Minibinder designs against nucleoside diphosphate kinase

The target is nucleoside diphosphate kinase: MSQTERTFIAIKPDGVQRGLVSNIIGRFEKRGYKLVAIKLVQATEALLNEHYAEHVGKPFFPKMCNFMMSGPIVAMVWEGKDVVKQGRKMLGATNPQDSDMGTIRGDFGIDLGRNVCHGSDSVASAEREIKIWFNENEIVNWSANQSIWIYE

Starting binder: EEEDEDESEDEDLTEEEKQAIKDELLEMLADVEENSDEDGEGSGKNRKISEKQKEDLEYMLFEAEHEGDLRSARKFFKKVLGIN

The predicted pose of the binder on its target:
Amino acid sequence: MSQTERTFIAIKPDGVQRGLVSNIIGRFEKRGYKLVAIKLVQATEALLNEHYAEHVGKPFFPKMCNFMMSGPIVAMVWEGKDVVKQGRKMLGATNPQDSDMGTIRGDFGIDLGRNVCHGSDSVASAEREIKIWFNENEIVNWSANQSIWIYE
Amino acid sequence: EEEDEDESEDEDLTEEEKQAIKDELLEMLADVEENSDEDGEGSGKNRKISEKQKEDLEYMLFEAEHEGDLRSARKFFKKVLGIN
């Protein structure tokens, strides 16, 4: 059912360096979404070639990879109703200057090139990105006791 | 007049619509690259953008394609290039 929908959310190297990890995790938990995977990861070229597959060979790709490899990333999988679309709303617009206050990018971002985080743009993209960043054994199926207070 | 909230879906672009926006932005980038080599003295629009502004356009397109936020990319392009 829709409550088992999953999305991939990453806190980029700037978000990790700025100490925003606990705030971002807290926003998803307070909204009522269930954390089913998390790790601190140093991205490799191989990983980013898969993640950015449609951009390999484009002029800006090496600069983006250098940024994404410049420090650790917090990779996460969140589960819940409509979490792909709602996750994107919680992150805000790609350009922080266009992001509403209350969103992660609107509250914490200023520059386009330092926009804190990434979230999957569709269910299909989420499934692909989860498989790129996580092995199946790193994803945990568990029941949240609070579900009856979040879902009617 | 009825409320048409359900008919105005920013985030529900079809793949064909996404491709059309991508093509529009790529054309704008091609025009910028061609004109920047000629001192930007053509009779068109969007002359004399800086190398930094050009990089910002390329970055915005890259991120927006990956994040599925092409409408924001188009808005950004129009702002940088001075198009209404």

Every structure and outcome here is a model prediction, not an experimental result.

Our model suggests that Asp6 to Ala with Tyr59 to Trp enhances recognition of the target. Position 6, in the binder's first helix, makes no steady contact. In the third helix, Trp59 keeps tyrosine's contacts with target Phe60, Met64, Leu112 and Gly113 and adds Phe67, so the larger ring may cover this hydrophobic patch better. This design becomes the template, the best so far, on which later designs build.

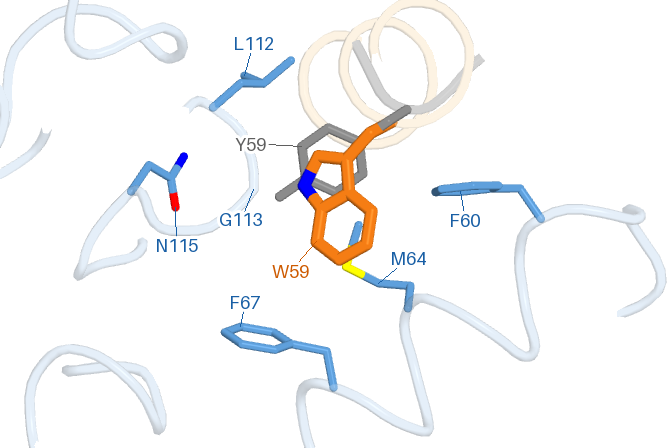
Tyr59 to Trp beside target Phe60, Met64, Phe67 and Leu112, with the old side chain gray, the new orange and target residues blue. Only one of the repeated predictions is pictured each time, with dashes for its possible hydrogen bonds; the text goes by what most predictions agree on, which may be fewer bonds.

The variant with Trp59 to Tyr and Lys79 to Glu is predicted to engage the target less strongly than the template. Tyr59 hydrogen-bonds to target Lys12 and Asn115 but loses Phe67, while Glu79 puts a negative charge near target Asp98. Lost packing or repulsion could be responsible.

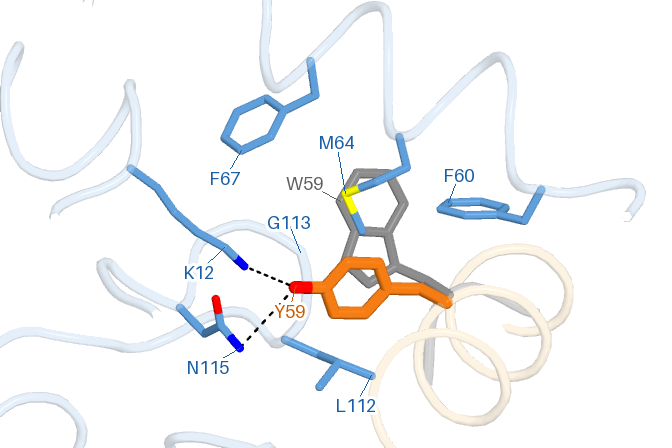
Trp59 to Tyr among target Lys12, Phe60, Phe67 and Asn115.

In this binder, Asp56 to Tyr with Trp59 to Gln does not alter predicted binding. Position 56 only grazes target Leu112 either way. Gln59 keeps target Phe60 and Leu112 but gives up Met64, Phe67 and Gly113. The contacts do not explain why this is tolerated, and the template stays.

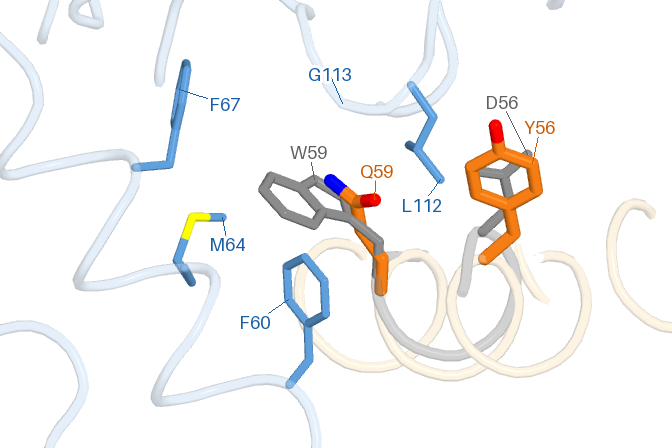
Asp56 to Tyr and Trp59 to Gln near target Phe60, Met64 and Leu112.

Flagging Glu7 to Asn with Asp10 to Glu: probably indistinguishable from the template in predicted binding. Position 7 loses a faint contact with target Lys85, and loop position 10 has no steady partner before or after.

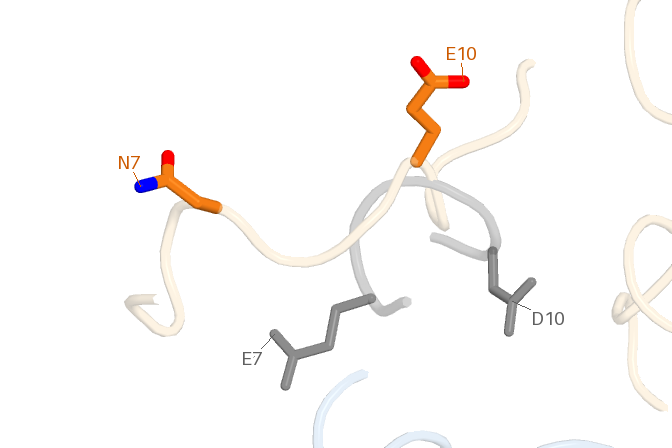
Glu7 to Asn and Asp10 to Glu, with the old binder overlaid on the new pose and no target residue close enough to draw.

Our model suggests that Phe62 to Leu with Glu67 to Asp leaves recognition about the same. Leu62 retains target Tyr52, His55, Phe60 and Met64 but loses Phe61. Asp67 keeps glutamate's links to target Thr94 and Arg105 and trades a backbone hydrogen bond to Arg88 for a salt bridge. The effects may be small or may cancel.

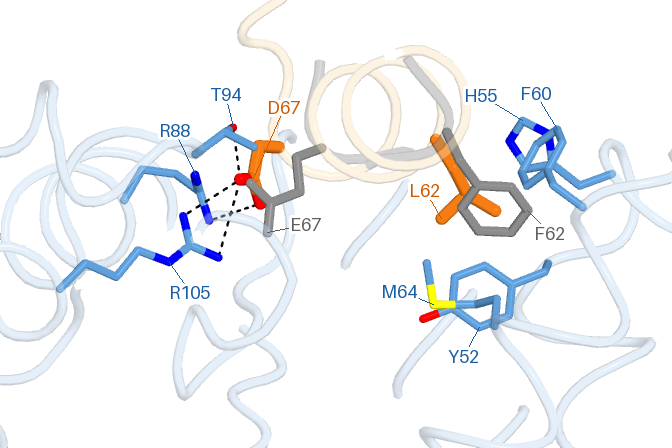
Phe62 to Leu and Glu67 to Asp with target Tyr52, Phe60, Arg88 and Arg105.

The variant with Trp59 to Leu and Met60 to Tyr is expected to bind less strongly than the template. Leu59 reaches only target Phe60 and Leu112, while Tyr60 adds Asn95 to methionine's Thr94 and Leu112. Gln59 lost the same contacts without penalty, so suspicion falls on the rigid ring at 60.

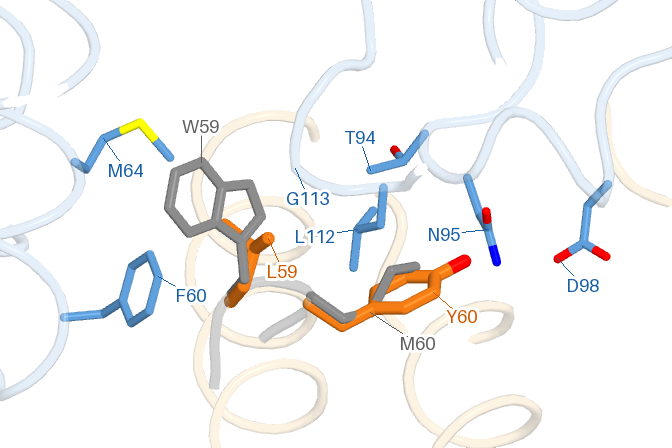
Trp59 to Leu and Met60 to Tyr near target Phe60, Thr94, Asn95 and Leu112.

Together, Glu7 to Ala, Glu11 to Gln and Met60 to Phe reduce predicted binding. The first two loosen contact with target Lys85. Phe60 of the binder sits where tyrosine did, and Glu67 swaps its hydrogen bond from target Thr94 to His118. A ring at 60 again looks unhelpful, though it is not tested alone.

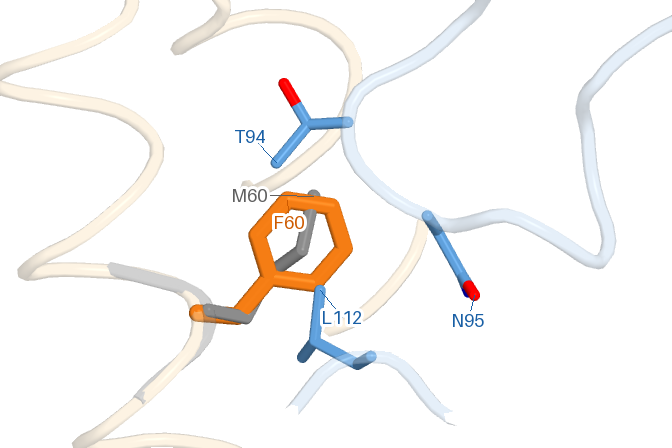
Met60 to Phe beside target Thr94, Asn95 and Leu112.

Flagging Glu11 to Ile with Met60 to Ile: predicted binding is probably no different from the template's. Ile11 lets go of target Lys85, and Ile60 keeps Leu112 but loses Thr94. An aliphatic side chain seems acceptable at 60 even with less reach.

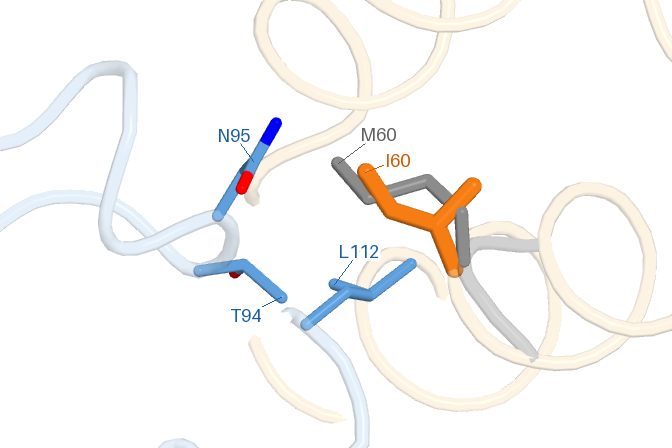
Met60 to Ile beside target Thr94, Asn95 and Leu112.

Our model suggests that Glu7 to Tyr with Gly68 to Arg hinders recognition. Tyr7 now lies against target Lys85 and Lys89. Arg68 forms a salt bridge with target Asp121 but loses glycine's backbone hydrogen bond to Arg88. The loop after the third helix may need glycine's flexibility.

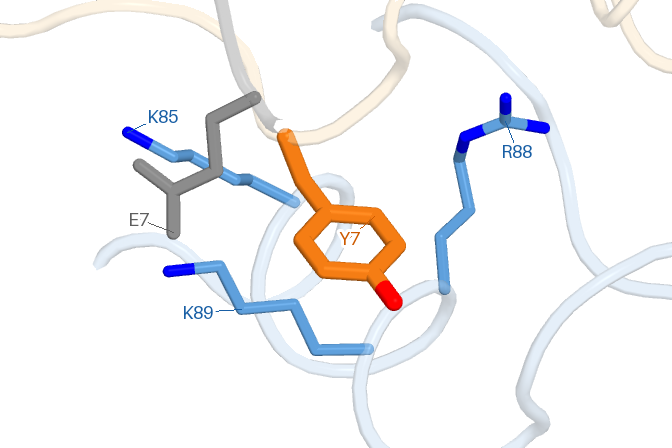
Glu7 to Tyr near target Lys85, Arg88 and Lys89.

The variant with Trp59 to Tyr and Glu63 to Asp is predicted to engage the target far less strongly than the template. Tyr59 again loses target Phe67. Asp63 keeps the salt bridge to target Lys12 but leaves Met64 for Thr94 and Asn115. The earlier return to Tyr59 cost less, hinting that the shorter acid fits poorly.

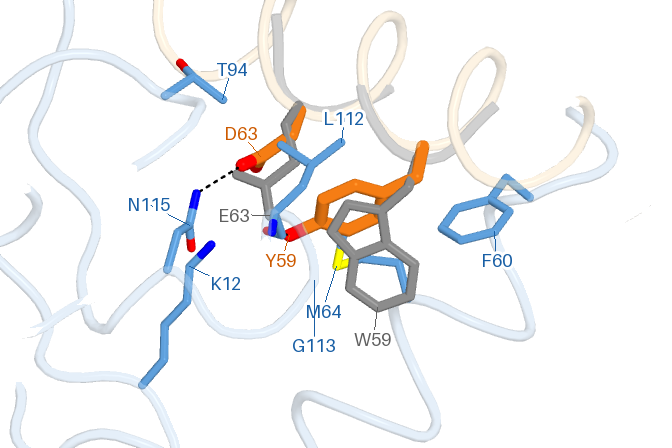
Trp59 to Tyr and Glu63 to Asp among target Lys12, Met64, Thr94 and Asn115.

In this binder, Glu7 to Met with His66 to Gln leaves predicted binding about unchanged. Met7 has no steady contact. His66 hydrogen-bonds to target His51 and Glu129, whereas Gln66 bonds to His55 and stays against Tyr52. Histidine's particular hydrogen bonds appear dispensable.

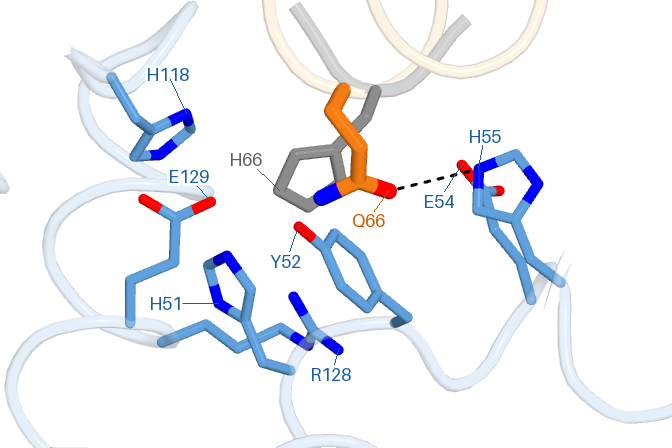
His66 to Gln near target His51, Tyr52, His55 and Glu129.

Flagging Glu9 to Ser, His66 to Met and Glu67 to Asp: probably tighter than the template, by prediction. Position 9 has no steady contact either way. Met66 drops the hydrogen bonds but still lies against target His51 and Tyr52, rings that suit a flexible nonpolar chain. Asp67 again pairs with target Arg88 and Arg105. No substitution can claim the gain alone, and all three enter the template.

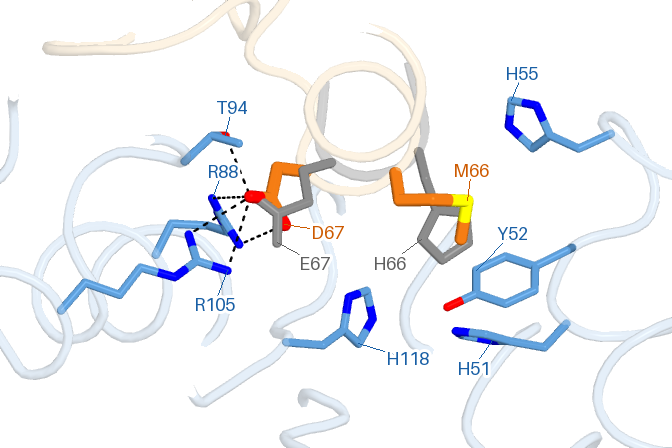
His66 to Met and Glu67 to Asp with target His51, Tyr52, Arg88 and Arg105.

Our model suggests that Asp67 to Tyr with Phe76 to Arg greatly hinders recognition. Tyr67 makes broad contact, including hydrogen bonds to the backbone of target Arg88 and Gly92, but forfeits the arginine salt bridges. In the fourth helix, Arg76 loses phenylalanine's hold on target Leu112 and only brushes Asn95. Both losses plausibly matter.

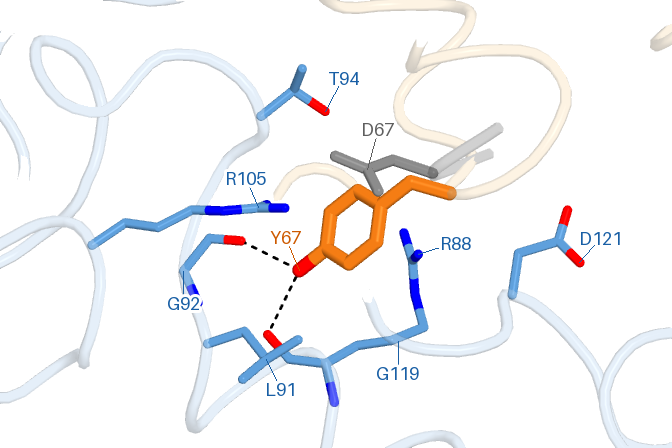
Asp67 to Tyr among target Arg88, Gly92, Thr94 and Arg105.

The variant with Ala6 to Tyr and Glu58 to Gly is expected to bind about as strongly as the template. Position 6 loses a marginal contact with target Lys85, and Gly58 mostly gives up target Phe60. Neither contact seems essential.

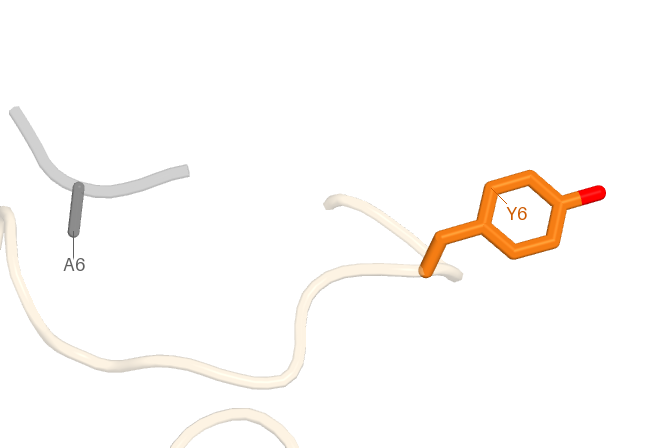
Ala6 to Tyr, with the old binder overlaid on the new pose and no target residue close enough to draw.

In this binder, Leu29 to Lys, Glu58 to Asp and Phe76 to Leu reduce predicted binding. Position 29, in the second helix, has no steady contact here, and Asp58 still meets target Phe60. Leu76 only skims target Asn95 and Leu112, where phenylalanine rested firmly, making it the likeliest cause.

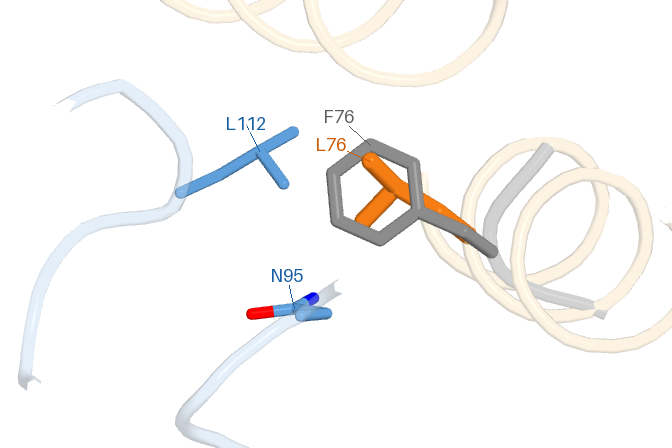
Phe76 to Leu beside target Asn95 and Leu112.

Flagging Glu58 to Phe, Glu65 to Arg and Asp67 to Tyr: probably far looser than the template in the model. The pose shifts. Phe58 spreads from target Phe60 onto Lys58, Pro59 and Met64, and Arg65 leaves His55 to pair with Glu54, Asp121 and Glu129. Tyr67 abandons the arginines for target Lys85. The new contacts apparently cannot replace the lost anchoring.

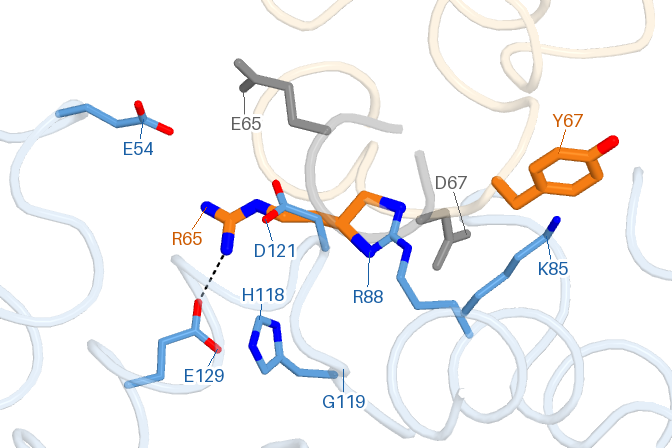
Glu65 to Arg and Asp67 to Tyr near target Glu54, Lys85, Arg88 and Asp121, with the old binder overlaid on the new pose.

Our model suggests that Glu65 to Ile with Ser72 to Arg enhances recognition. Ile65 keeps target His55 and adds Glu54, removing a negative charge beside that acid. Arg72 reaches target Ala93 and Asp98, where serine had no steady contact, and its charge may suit the aspartate. Binder Leu26 also settles against target Lys58, and Leu29 and Leu61 against target Phe60. Both substitutions join the template.

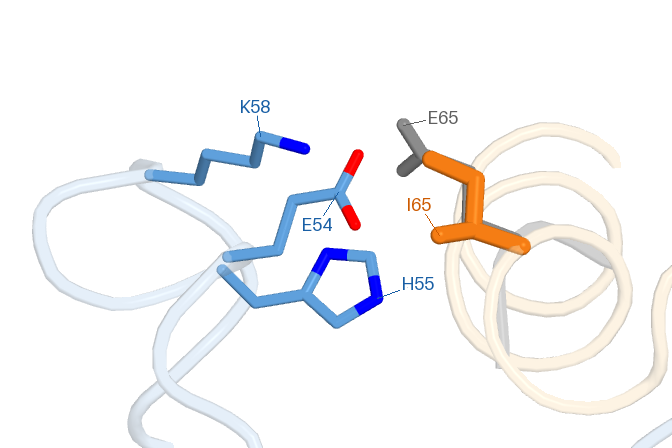
Glu65 to Ile near target Glu54, His55 and Lys58.

The variant with Glu5 to Gln, Leu26 to Val and Phe76 to Leu is predicted to engage the target less strongly than the template. Position 5 has no steady contact. The smaller Val26 and Leu76 scarcely reach target Lys58 and Leu112, respectively, so thinner packing is the likely cost.

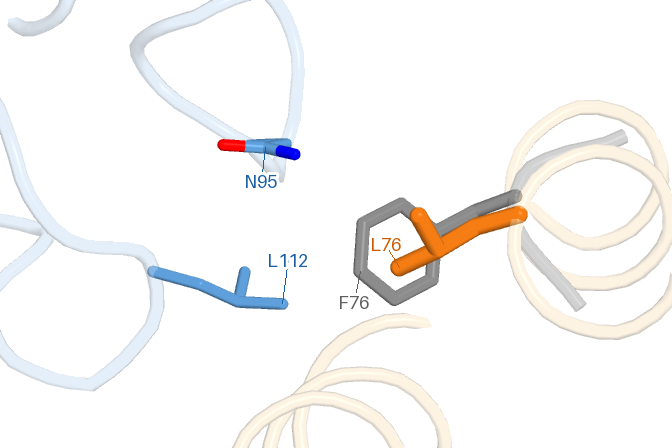
Phe76 to Leu beside target Asn95 and Leu112.

The best design overall is the last template, carrying Ala6, Ser9, Trp59, Ile65, Met66, Asp67 and Arg72. It is predicted to bind far better than the start, with a confidently modelled interface.

Final binder: EEEDEAESSDEDLTEEEKQAIKDELLEMLADVEENSDEDGEGSGKNRKISEKQKEDLEWMLFEAIMDGDLRRARKFFKKVLGIN

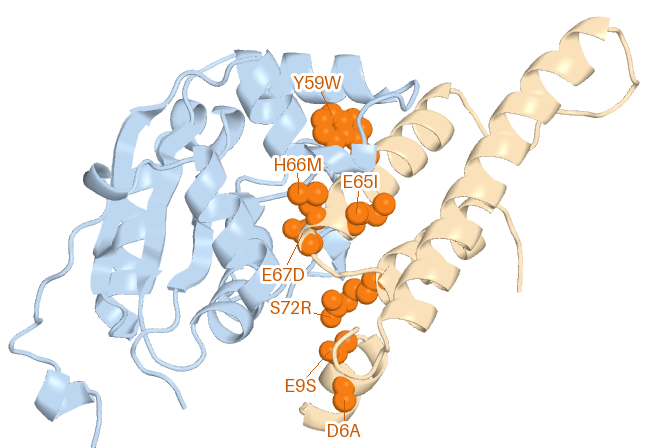
The final complex, with the target pale blue, the binder pale orange and side chains that differ from the start as orange spheres.

The predictions favor an interface carried by the binder's third helix. Trp59 covers target Met64, Phe67 and Leu112, although glutamine is tolerated in one combination. Position 60 suits Met or Ile against target Leu112, and position 62 suits Phe or Leu among target Tyr52, His55 and Phe60. Nonpolar Ile65 and Met66 fit along target His51 to His55. Acids are favored where the target is basic: Glu63 at Lys12, and Asp or Glu at 67 facing Arg88 and Arg105. From the flanking helices, Leu26 meets target Lys58, Arg72 meets Asp98 and Phe76 meets Leu112.

The predictions argue against a ring at 60, tyrosine at 67, shortening Glu63 or Leu26, replacing Gly68 or Phe76, and an acid at 79 near target Asp98. Each appears only alongside other substitutions, so these cautions are inferences. The binder's acidic N-terminal stretch seems to matter little.